# Pairing a minibinder with a strand of a Beggiatoa protein

An exposed strand poses a mixed chemical problem. Its backbone offers hydrogen bonds, but water competes for them, and a partner must also accommodate the aromatic, aliphatic and charged side chains nearby. The site here was built around such a strand, flanked by helices and loops, on a cysteine-rich secretory protein family member from Beggiatoa.

Target sequence: MHAAFQRVLVLTNTARQQVGALPLQLSPILMQSAQKQADEMACYDYIDHVDRQGGVVGDRLQALGYIFRFAGENLSVGLQSPNEIMAGWLQSAGHRANILKPEFTVMGLGYAYRVDGCYQHYWVQVFASPLF

Starting 77-residue minibinder: MEEYRKVIFKRKGGKTLLIIKDYYPDSGEEETEYYEAVPDPDDSFLELRRITEEEAEELEEEVEDSDDERVYFFRRR

The predicted pose of the binder on its target:
């Protein structure tokens, strides 16, 4: 678990370095938000930025007391390895835009496994920068 | 005595108004800033964008009976 998160962080910051963006740091609040969404998607076997309460990533961060200027979220289901999920995200324009956004300063990651789920592997990557 | 920041969120129907109030006891000044949430079409990204007081008054009418209102306090020193 921790090794996989470190790998995703390294791959994210490597991609950011290649375009001149500063490295992201893990934030405990963003980690909590990402893991909650990963757990929910696995528990209810779905993929969506909108959770069952009708909230998106910004609502979840605000509920945890994180006051963002920008917030972003990437989702991946089905693929297990950090290399695979990062390759997929970087090949998608919307996901890549979140990874490379120079204004983001912090990141969080969540991962859930459900053997009998439609996707088995559920990944969430959350980004933010503080409003103040 | 101490400078502090009050942050108010009001959300209804997918709209968010954020109000920041800063209190400066030494000068007696109070500053207020207003923001709205601007999501992208597929809900993967959001910006809190600063808006004018007039825009905030209009938005406040839309979120007046908010289902989700939160207040946070921060000490600045």
């Amino acid at each position: 678990m921790h090794a996989a998160f470190q790998r995703v962080l390294v791959l994210t910051n490597t991609a950011r370095q290649q375009v001149g963006a500063l490295p992201l740091q893990l934030s405990p609040i963003l980690m909590q938000s990402a893991q909650k969404q990963a757990d929910e998607m696995a528990c209810y076997d779905y993929i969506d930025h909108v959770d069952r309460q009708g909230g998106v990533v910004g609502d979840r961060l605000q509920a945890l007391g994180y006051i963002f200027r920008f917030a972003g979220e990437n989702l991946s289901v089905g693929l297990q390895s950090p290399n695979e999920i990062m390759a997929g995200w970087l090949q998608s324009a919307g996901h890549r835009a979140n990874i490379l956004k120079p204004e983001f300063t912090v990141m969080g990651l969540g991962y859930a496994y459900r053997v009998d789920g439609c996707y088995q592997h559920y990944w969430v990557q959350v980004f933010a920068s503080p409003l103040f | 005595m101490e400078e502090y920041r009050k942050v108010i969120f009001k959300r209804k129907g997918g709209k968010t108004l954020l109000i920041i109030k800063d209190y400066y006891p030494d000068s007696g000044e109070e500053e207020t800033e207003y923001y709205e949430a601007v999501p992208d079409p597929d809900d993967s990204f959001l910006e809190l964008r600063r808006i004018t007081e007039e825009e905030a008054e209009e938005l406040e009418e839309e979120v007046e009976d908010s289902d989700d209102e939160r207040v946070y306090f921060f000490r600045r020193r």

All structures and binding effects were predicted by computer, and none was measured.

In the starting model, binder residues 44 to 48 ran alongside target residues 69 to 73, joined by backbone hydrogen bonds. Other binder strands covered the target's helix around Gln62, its loop around Ile67, and Leu131 and Phe132. Each candidate was made from the current lead, the best design up to that point, and compared with it.

## The pairing strand and its surroundings

The first candidate combined L48E and R50I, and predicted affinity was much lower. No reliable complex emerged. Binder Leu48 had rested against target Phe68 and Leu131 while its backbone bonded to Arg69, whereas binder Arg50 had no lasting contact. Placing a carboxylate against a nonpolar surface is a plausible cause, although the mutations were not separated.

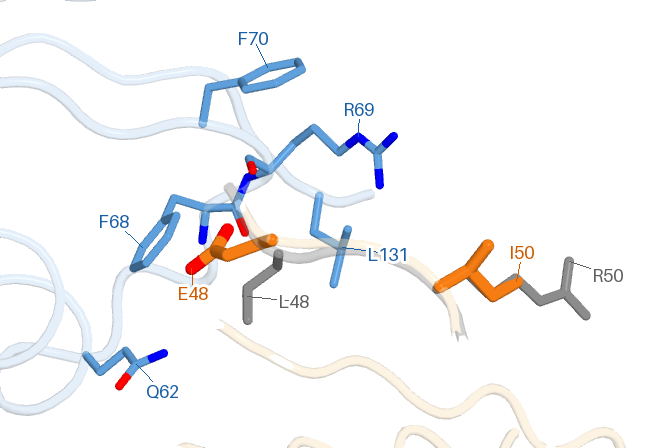
L48E and R50I laid onto the earlier pose near target Phe68, Arg69 and Leu131, with old side chains gray, new ones orange and target residues blue. Throughout, dashed lines are the polar contacts of just the one model drawn; the text goes by what most predictions agree on, which may be fewer bonds.

R5Q gave a large predicted loss, again without a dependable binding arrangement. Arg5, on the binder's first strand, had lain against target Phe132. A long, positively charged side chain can interact well with an aromatic ring, and the shorter, neutral glutamine may have been a poor substitute.

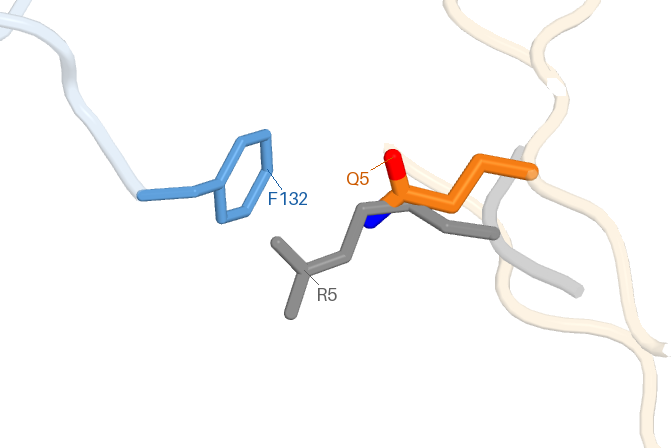
R5Q beside target Phe132.

With D43G, predicted affinity increased greatly, and this candidate became the current lead. Asp43, in the binder loop before the pairing strand, had pressed against target Val56. Glycine only grazed His49, Val56 and Val57, so added contact hardly explained the gain. Removing a charge from beside a valine may have helped, as may glycine's freedom to adopt unusual backbone angles.

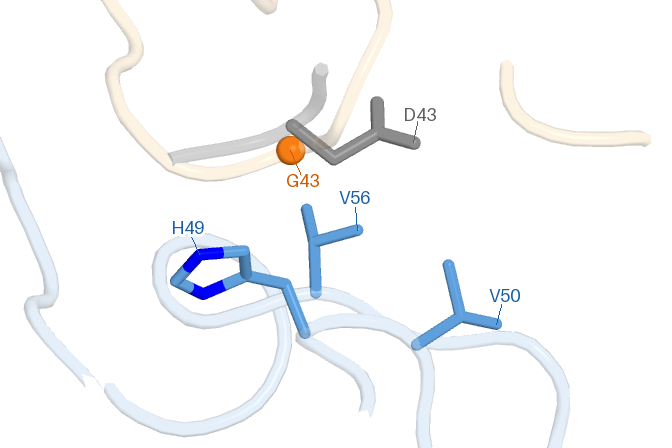
D43G near target His49, Val50 and Val56.

The next candidate carried R11K, E47M and L48M, and its predicted affinity was higher. On the binder's first strand, Lys11 kept arginine's salt bridge to target Asp59 and traded a hydrogen bond to the Gly54 backbone for one to Gln62. Met47 stayed against target Phe70 but gave up glutamate's salt bridge to Arg69. Met48 preserved the contact with Phe68 and the backbone pairing with Arg69. No single mutation could be credited, and all three passed into the new lead.

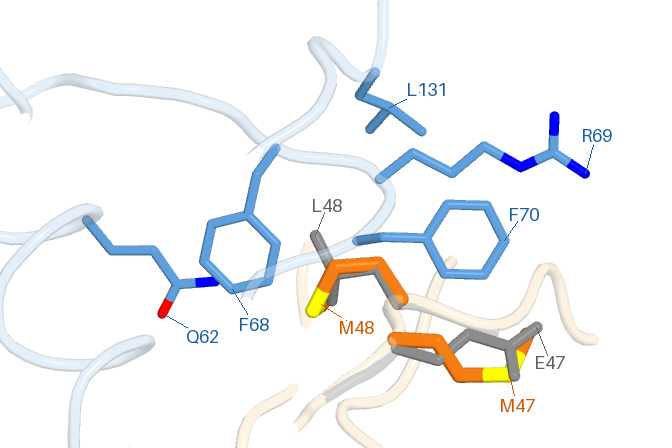
L48M and E47M among target Phe68, Arg69, Phe70 and Leu131.

## The target helix and adjoining loop

V7Q, D42N and Y72F together brought a large predicted loss, leaving the binder's placement uncertain. Binder Val7 had touched target Ile67 and Phe132, while Asp42 only brushed His49. Tyr72, on the binder's fifth strand, had hydrogen bonded to the backbone of target Gln62 and Ala63. Either an amide at a hydrophobic contact or removal of the tyrosine hydroxyl could have been costly.

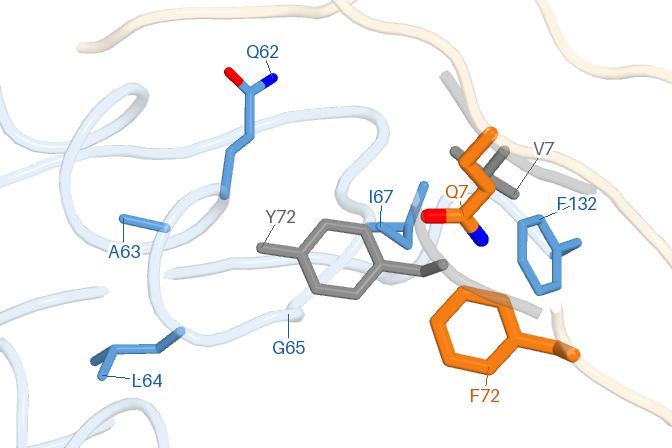
Y72F and V7Q laid onto the earlier pose near target Gln62, Ala63, Ile67 and Phe132.

Predicted affinity was essentially unchanged by L46V with R70L, so the current lead was kept. Binder Val46 retained the contact with target Phe68 and the backbone bond to Ala71, but no longer reached Gly58. Binder Leu70 lacked arginine's contact with target Ala63. Those lost contacts were apparently dispensable, unless opposing effects cancelled.

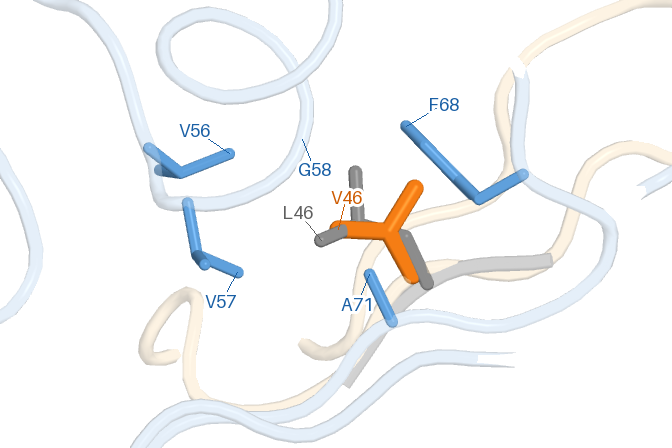
L46V near target Gly58, Phe68 and Ala71.

Pairing F9I with L46V produced a predicted gain, and both mutations were carried forward. On the binder's first strand, Ile9 still touched target Gln62 but lost phenylalanine's contact with Ile67. Val46 behaved as before. Elsewhere, binder Lys11 settled against target Asp59, and Met48 against Arg69. Smaller, beta-branched residues suit strands and may have let the surfaces fit more closely, though neither mutation was tested alone.

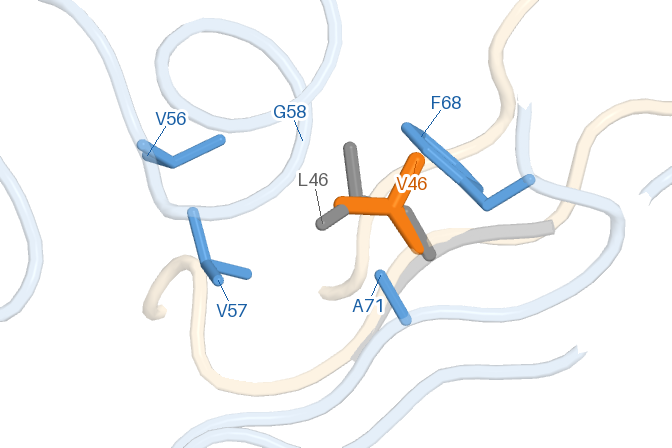
L46V with target Val56, Gly58, Phe68 and Ala71.

## Side chains facing target residues 67 to 70

For M48Q, R70L and F74Y combined, predicted affinity decreased sharply, and the model found no convincing complex. Binder Met48 had lain on target Phe68 and Arg69, Arg70 on Ala63, and Phe74 on Ile67 and Phe132. Since R70L had appeared earlier without evident harm, suspicion fell on the polar groups added at 48 and 74.

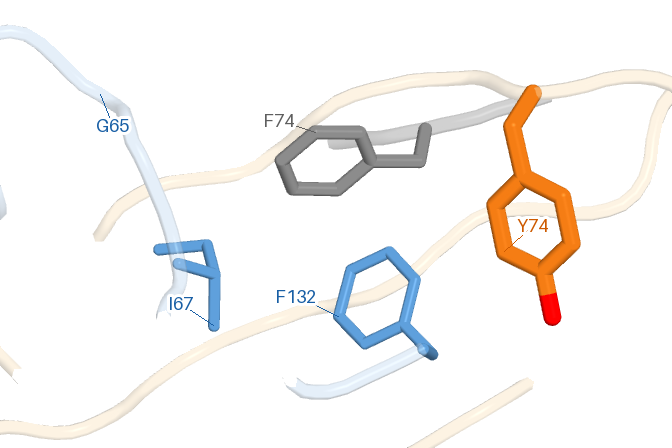
F74Y laid onto the earlier pose beside target Gly65, Ile67 and Phe132.

M48Q alone also gave a large predicted loss and no reliable placement, so it was sufficient to account for the preceding result. Glutamine resembles methionine in length, but its amide needs hydrogen bond partners. The surface of target Phe68 probably compensated it poorly for the water it would have to shed.

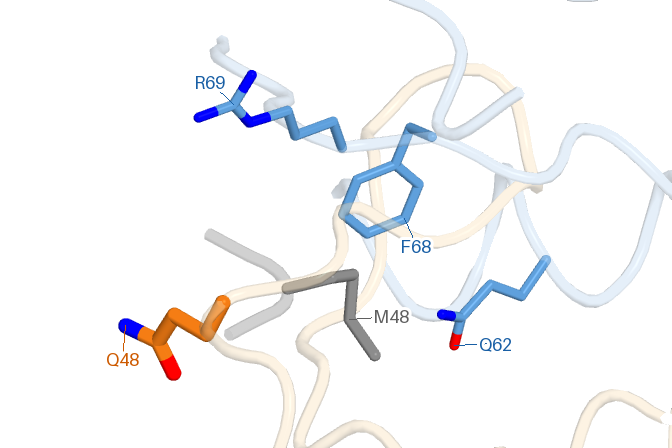
M48Q laid onto the earlier pose near target Gln62, Phe68 and Arg69.

The reversion M47E left predicted affinity about level, and methionine stayed. Binder Glu47 recovered the salt bridge to target Arg69 and still touched Phe70. An ion pair must repay the cost of partly dehydrating its charges, which may explain the even trade. The earlier three-mutation gain therefore seemed more likely to have come from R11K, L48M or both.

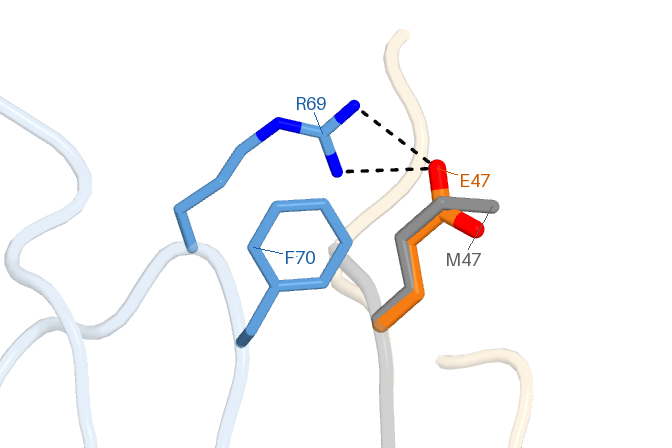
M47E beside target Arg69 and Phe70.

F74K made predicted affinity much lower, with no trustworthy bound structure. Phe74, on the binder's fifth strand, had spanned target Ile67 and Phe132. Lysine presumably failed because it replaced a broad ring with a narrow chain and brought a charge into this hydrophobic patch.

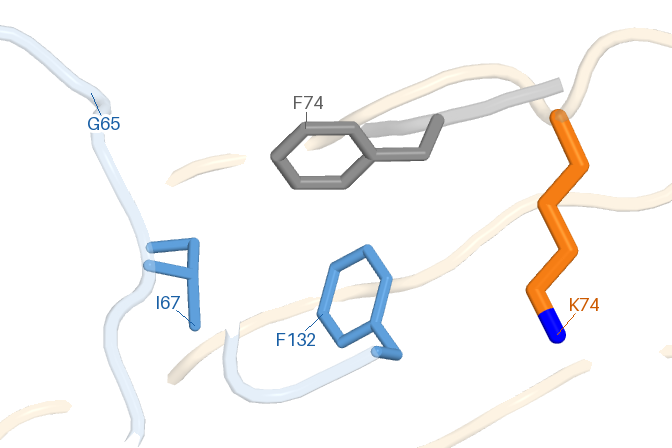
F74K laid onto the earlier pose near target Gly65, Ile67 and Phe132.

A candidate with M48Q and R70L showed a large predicted loss and could not be positioned reliably. Leucine at binder position 70, where arginine had touched target Ala63, evidently did not offset the polar replacement facing Phe68.

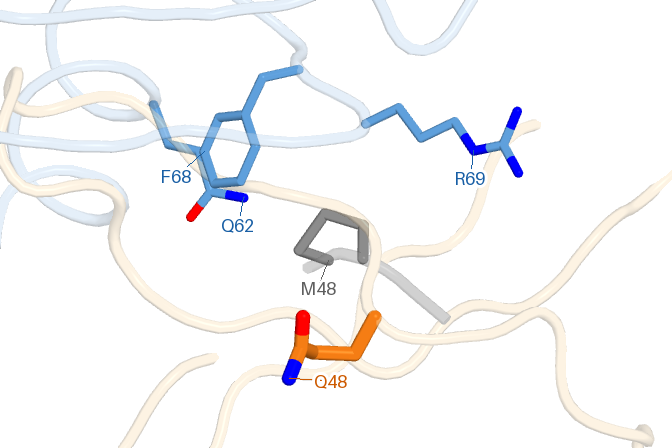
M48Q laid onto the earlier pose alongside target Gln62, Phe68 and Arg69.

## Around the target's phenylalanines

R5K made no appreciable difference to predicted affinity and was not adopted. Binder Lys5 lay against target Phe132, as arginine had. Set beside the glutamine result, this suggested that the position needed length, positive charge or both, but not arginine specifically.

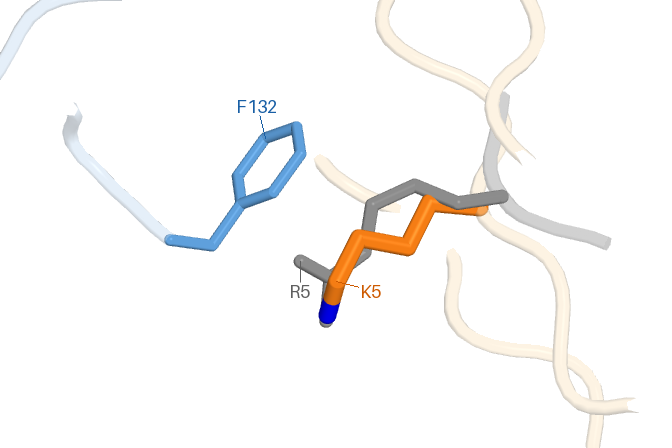
R5K beside target Phe132.

With F45L, M47V and M48W, predicted affinity decreased steeply, and no credible complex remained. Binder Phe45 had nestled among target Phe70, Lys101 and Phe104, with Met47 also on Phe70 and Met48 on Phe68 and Arg69. The smaller residues may have left gaps, or tryptophan may have crowded the paired strands; this candidate could not distinguish these causes.

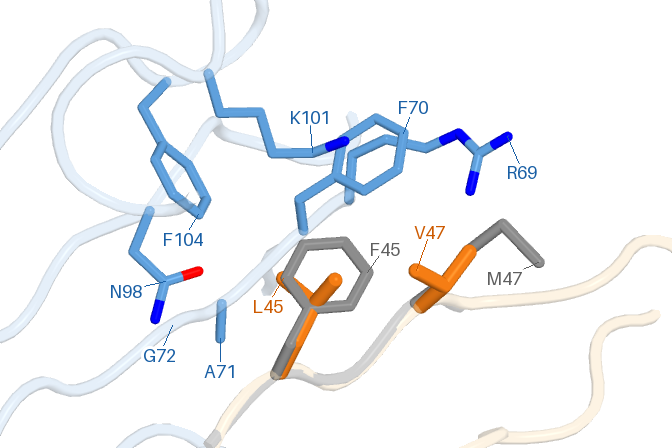
F45L and M47V near target Arg69, Phe70, Lys101 and Phe104.

I19T with F74Y was roughly neutral for predicted affinity, and the current lead stood. Binder position 19 made no persistent target contact with either side chain. Tyr74 stayed on target Phe132 but lost Ile67, while binder Met48 gained a backbone hydrogen bond to Arg69. Unlike lysine, tyrosine preserved the aromatic ring, probably the important feature at 74.

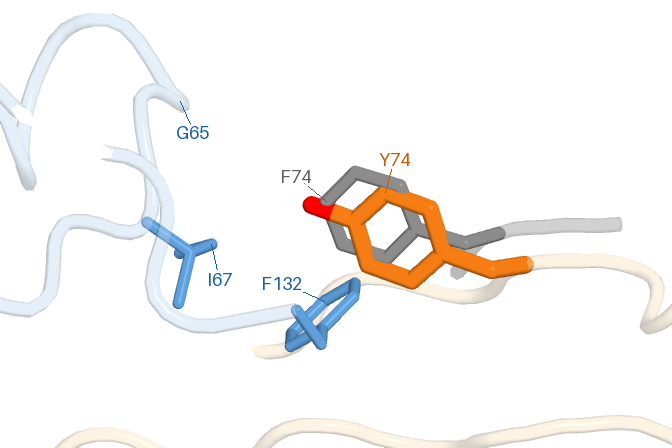
F74Y near target Gly65, Ile67 and Phe132.

## The margins of the interface

M48Q with Y72H led to a large predicted loss and an unresolved binding mode. Binder Tyr72 had touched target Gly65 and Ile67 and bonded to the backbone of Gln62 and Ala63, which the shorter histidine might not reach. Because M48Q alone had been so damaging, however, the effect of histidine could not be judged.

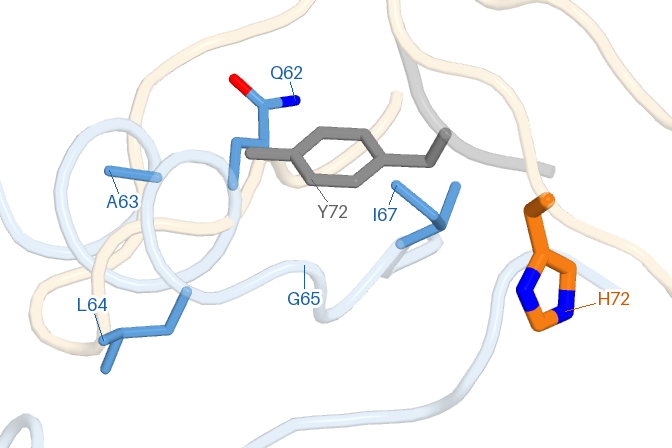
Y72H laid onto the earlier pose near target Gln62, Ala63, Gly65 and Ile67.

After E3V and F74Y, predicted affinity was about the same, and neither was retained. Position 3, in a binder loop, had no steady contact before or after. Tyr74 again kept target Phe132 without Ile67, and binder Lys11 lay less closely against Asp59. The result supported tolerance for either aromatic residue at 74.

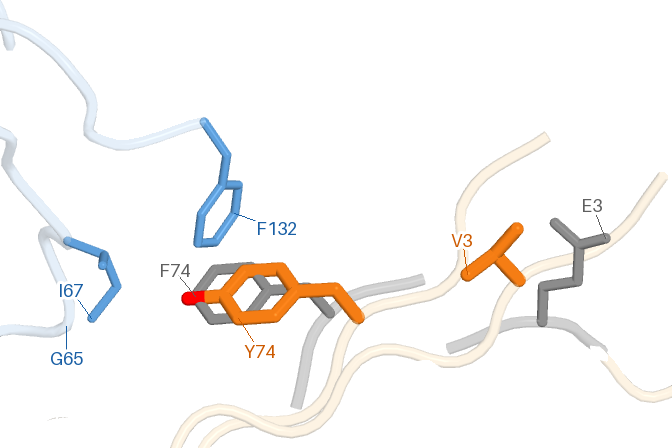
F74Y and E3V, with target Gly65, Ile67 and Phe132.

P39I with M48Q had lower predicted affinity than the current lead, though the loss was smaller than with M48Q alone, and a defined complex survived. On the binder's third strand, Ile39 reached target Val56, where proline had made no lasting contact. Binder Gln48 kept methionine's contacts with Phe68 and Arg69 and added a hydrogen bond to target Gln62. The new hydrophobic contact may have steadied an arrangement that gave the amide a partner, but P39I was not tested by itself.

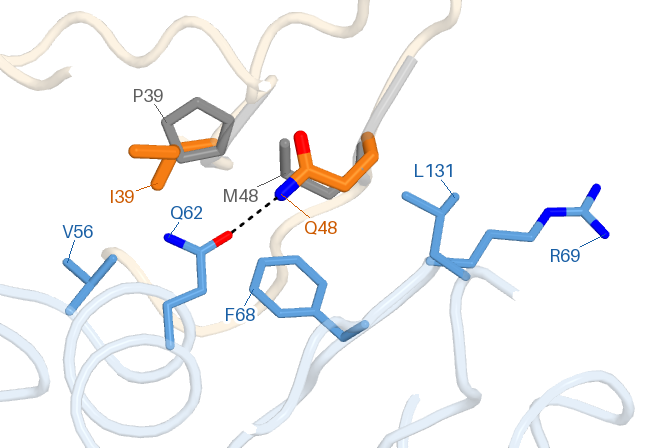
M48Q and P39I near target Val56, Gln62, Phe68 and Arg69.

Y35I and V46I together caused a large predicted loss, with no dependable placement. Tyr35, on the binder's third strand, had covered target Leu131, while Val46 touched Phe68 and paired with Ala71. Isoleucine may have been too short at 35 or awkwardly shaped at 46. Size alone was an unlikely explanation at 46, since leucine had fitted there.

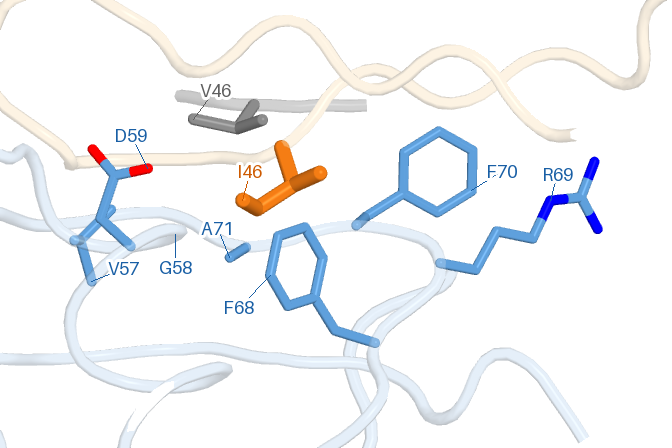
V46I laid onto the earlier pose near target Gly58, Phe68 and Ala71.

## What the target asks of a binder

The best design was the lead established by F9I and L46V, which also carried R11K, D43G, E47M and L48M. Its predicted affinity was much higher than that of the starting binder, and its interface was modelled with confidence.

Final sequence: MEEYRKVIIKKKGGKTLLIIKDYYPDSGEEETEYYEAVPDPDGSFVMMRRITEEEAEELEEEVEDSDDERVYFFRRR

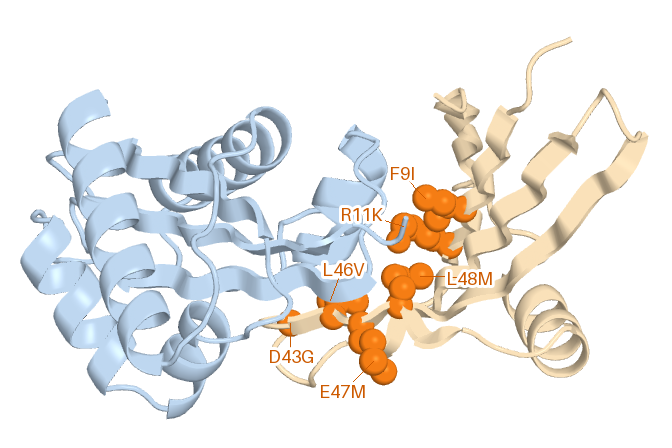
The whole final complex, with the target pale blue, the binder pale orange and side chains that differ from the start as orange spheres.

The predictions favored a binder strand whose residues 44, 46 and 48 paired with the backbone of target Glu73, Ala71 and Arg69. Glycine just before it, at 43, gave the clearest predicted gain. Against target Phe68, valine or leucine suited position 46, and methionine or leucine suited 48. Position 47 accepted methionine or glutamate, while Phe45 occupied the patch formed by target Phe70, Lys101 and Phe104.

Around target Ile67, Leu131 and Phe132, the models favored arginine or lysine at binder position 5 and an aromatic ring at 74, supported by Val7, Ile20 and Tyr35. Along the target helix, the best design used Ile9 against Gln62, Lys11 for the salt bridge to Asp59, and Tyr72 for hydrogen bonds to the target backbone.

The clearest residues to avoid were glutamine at binder positions 5 and 48 and lysine at 74, each of which alone caused a large predicted loss. Replacements of Val7, Tyr35, Phe45 and Tyr72, like glutamate or tryptophan at 48 and isoleucine at 46, fared badly only in combinations, so the predictions argued for caution there without establishing individual blame.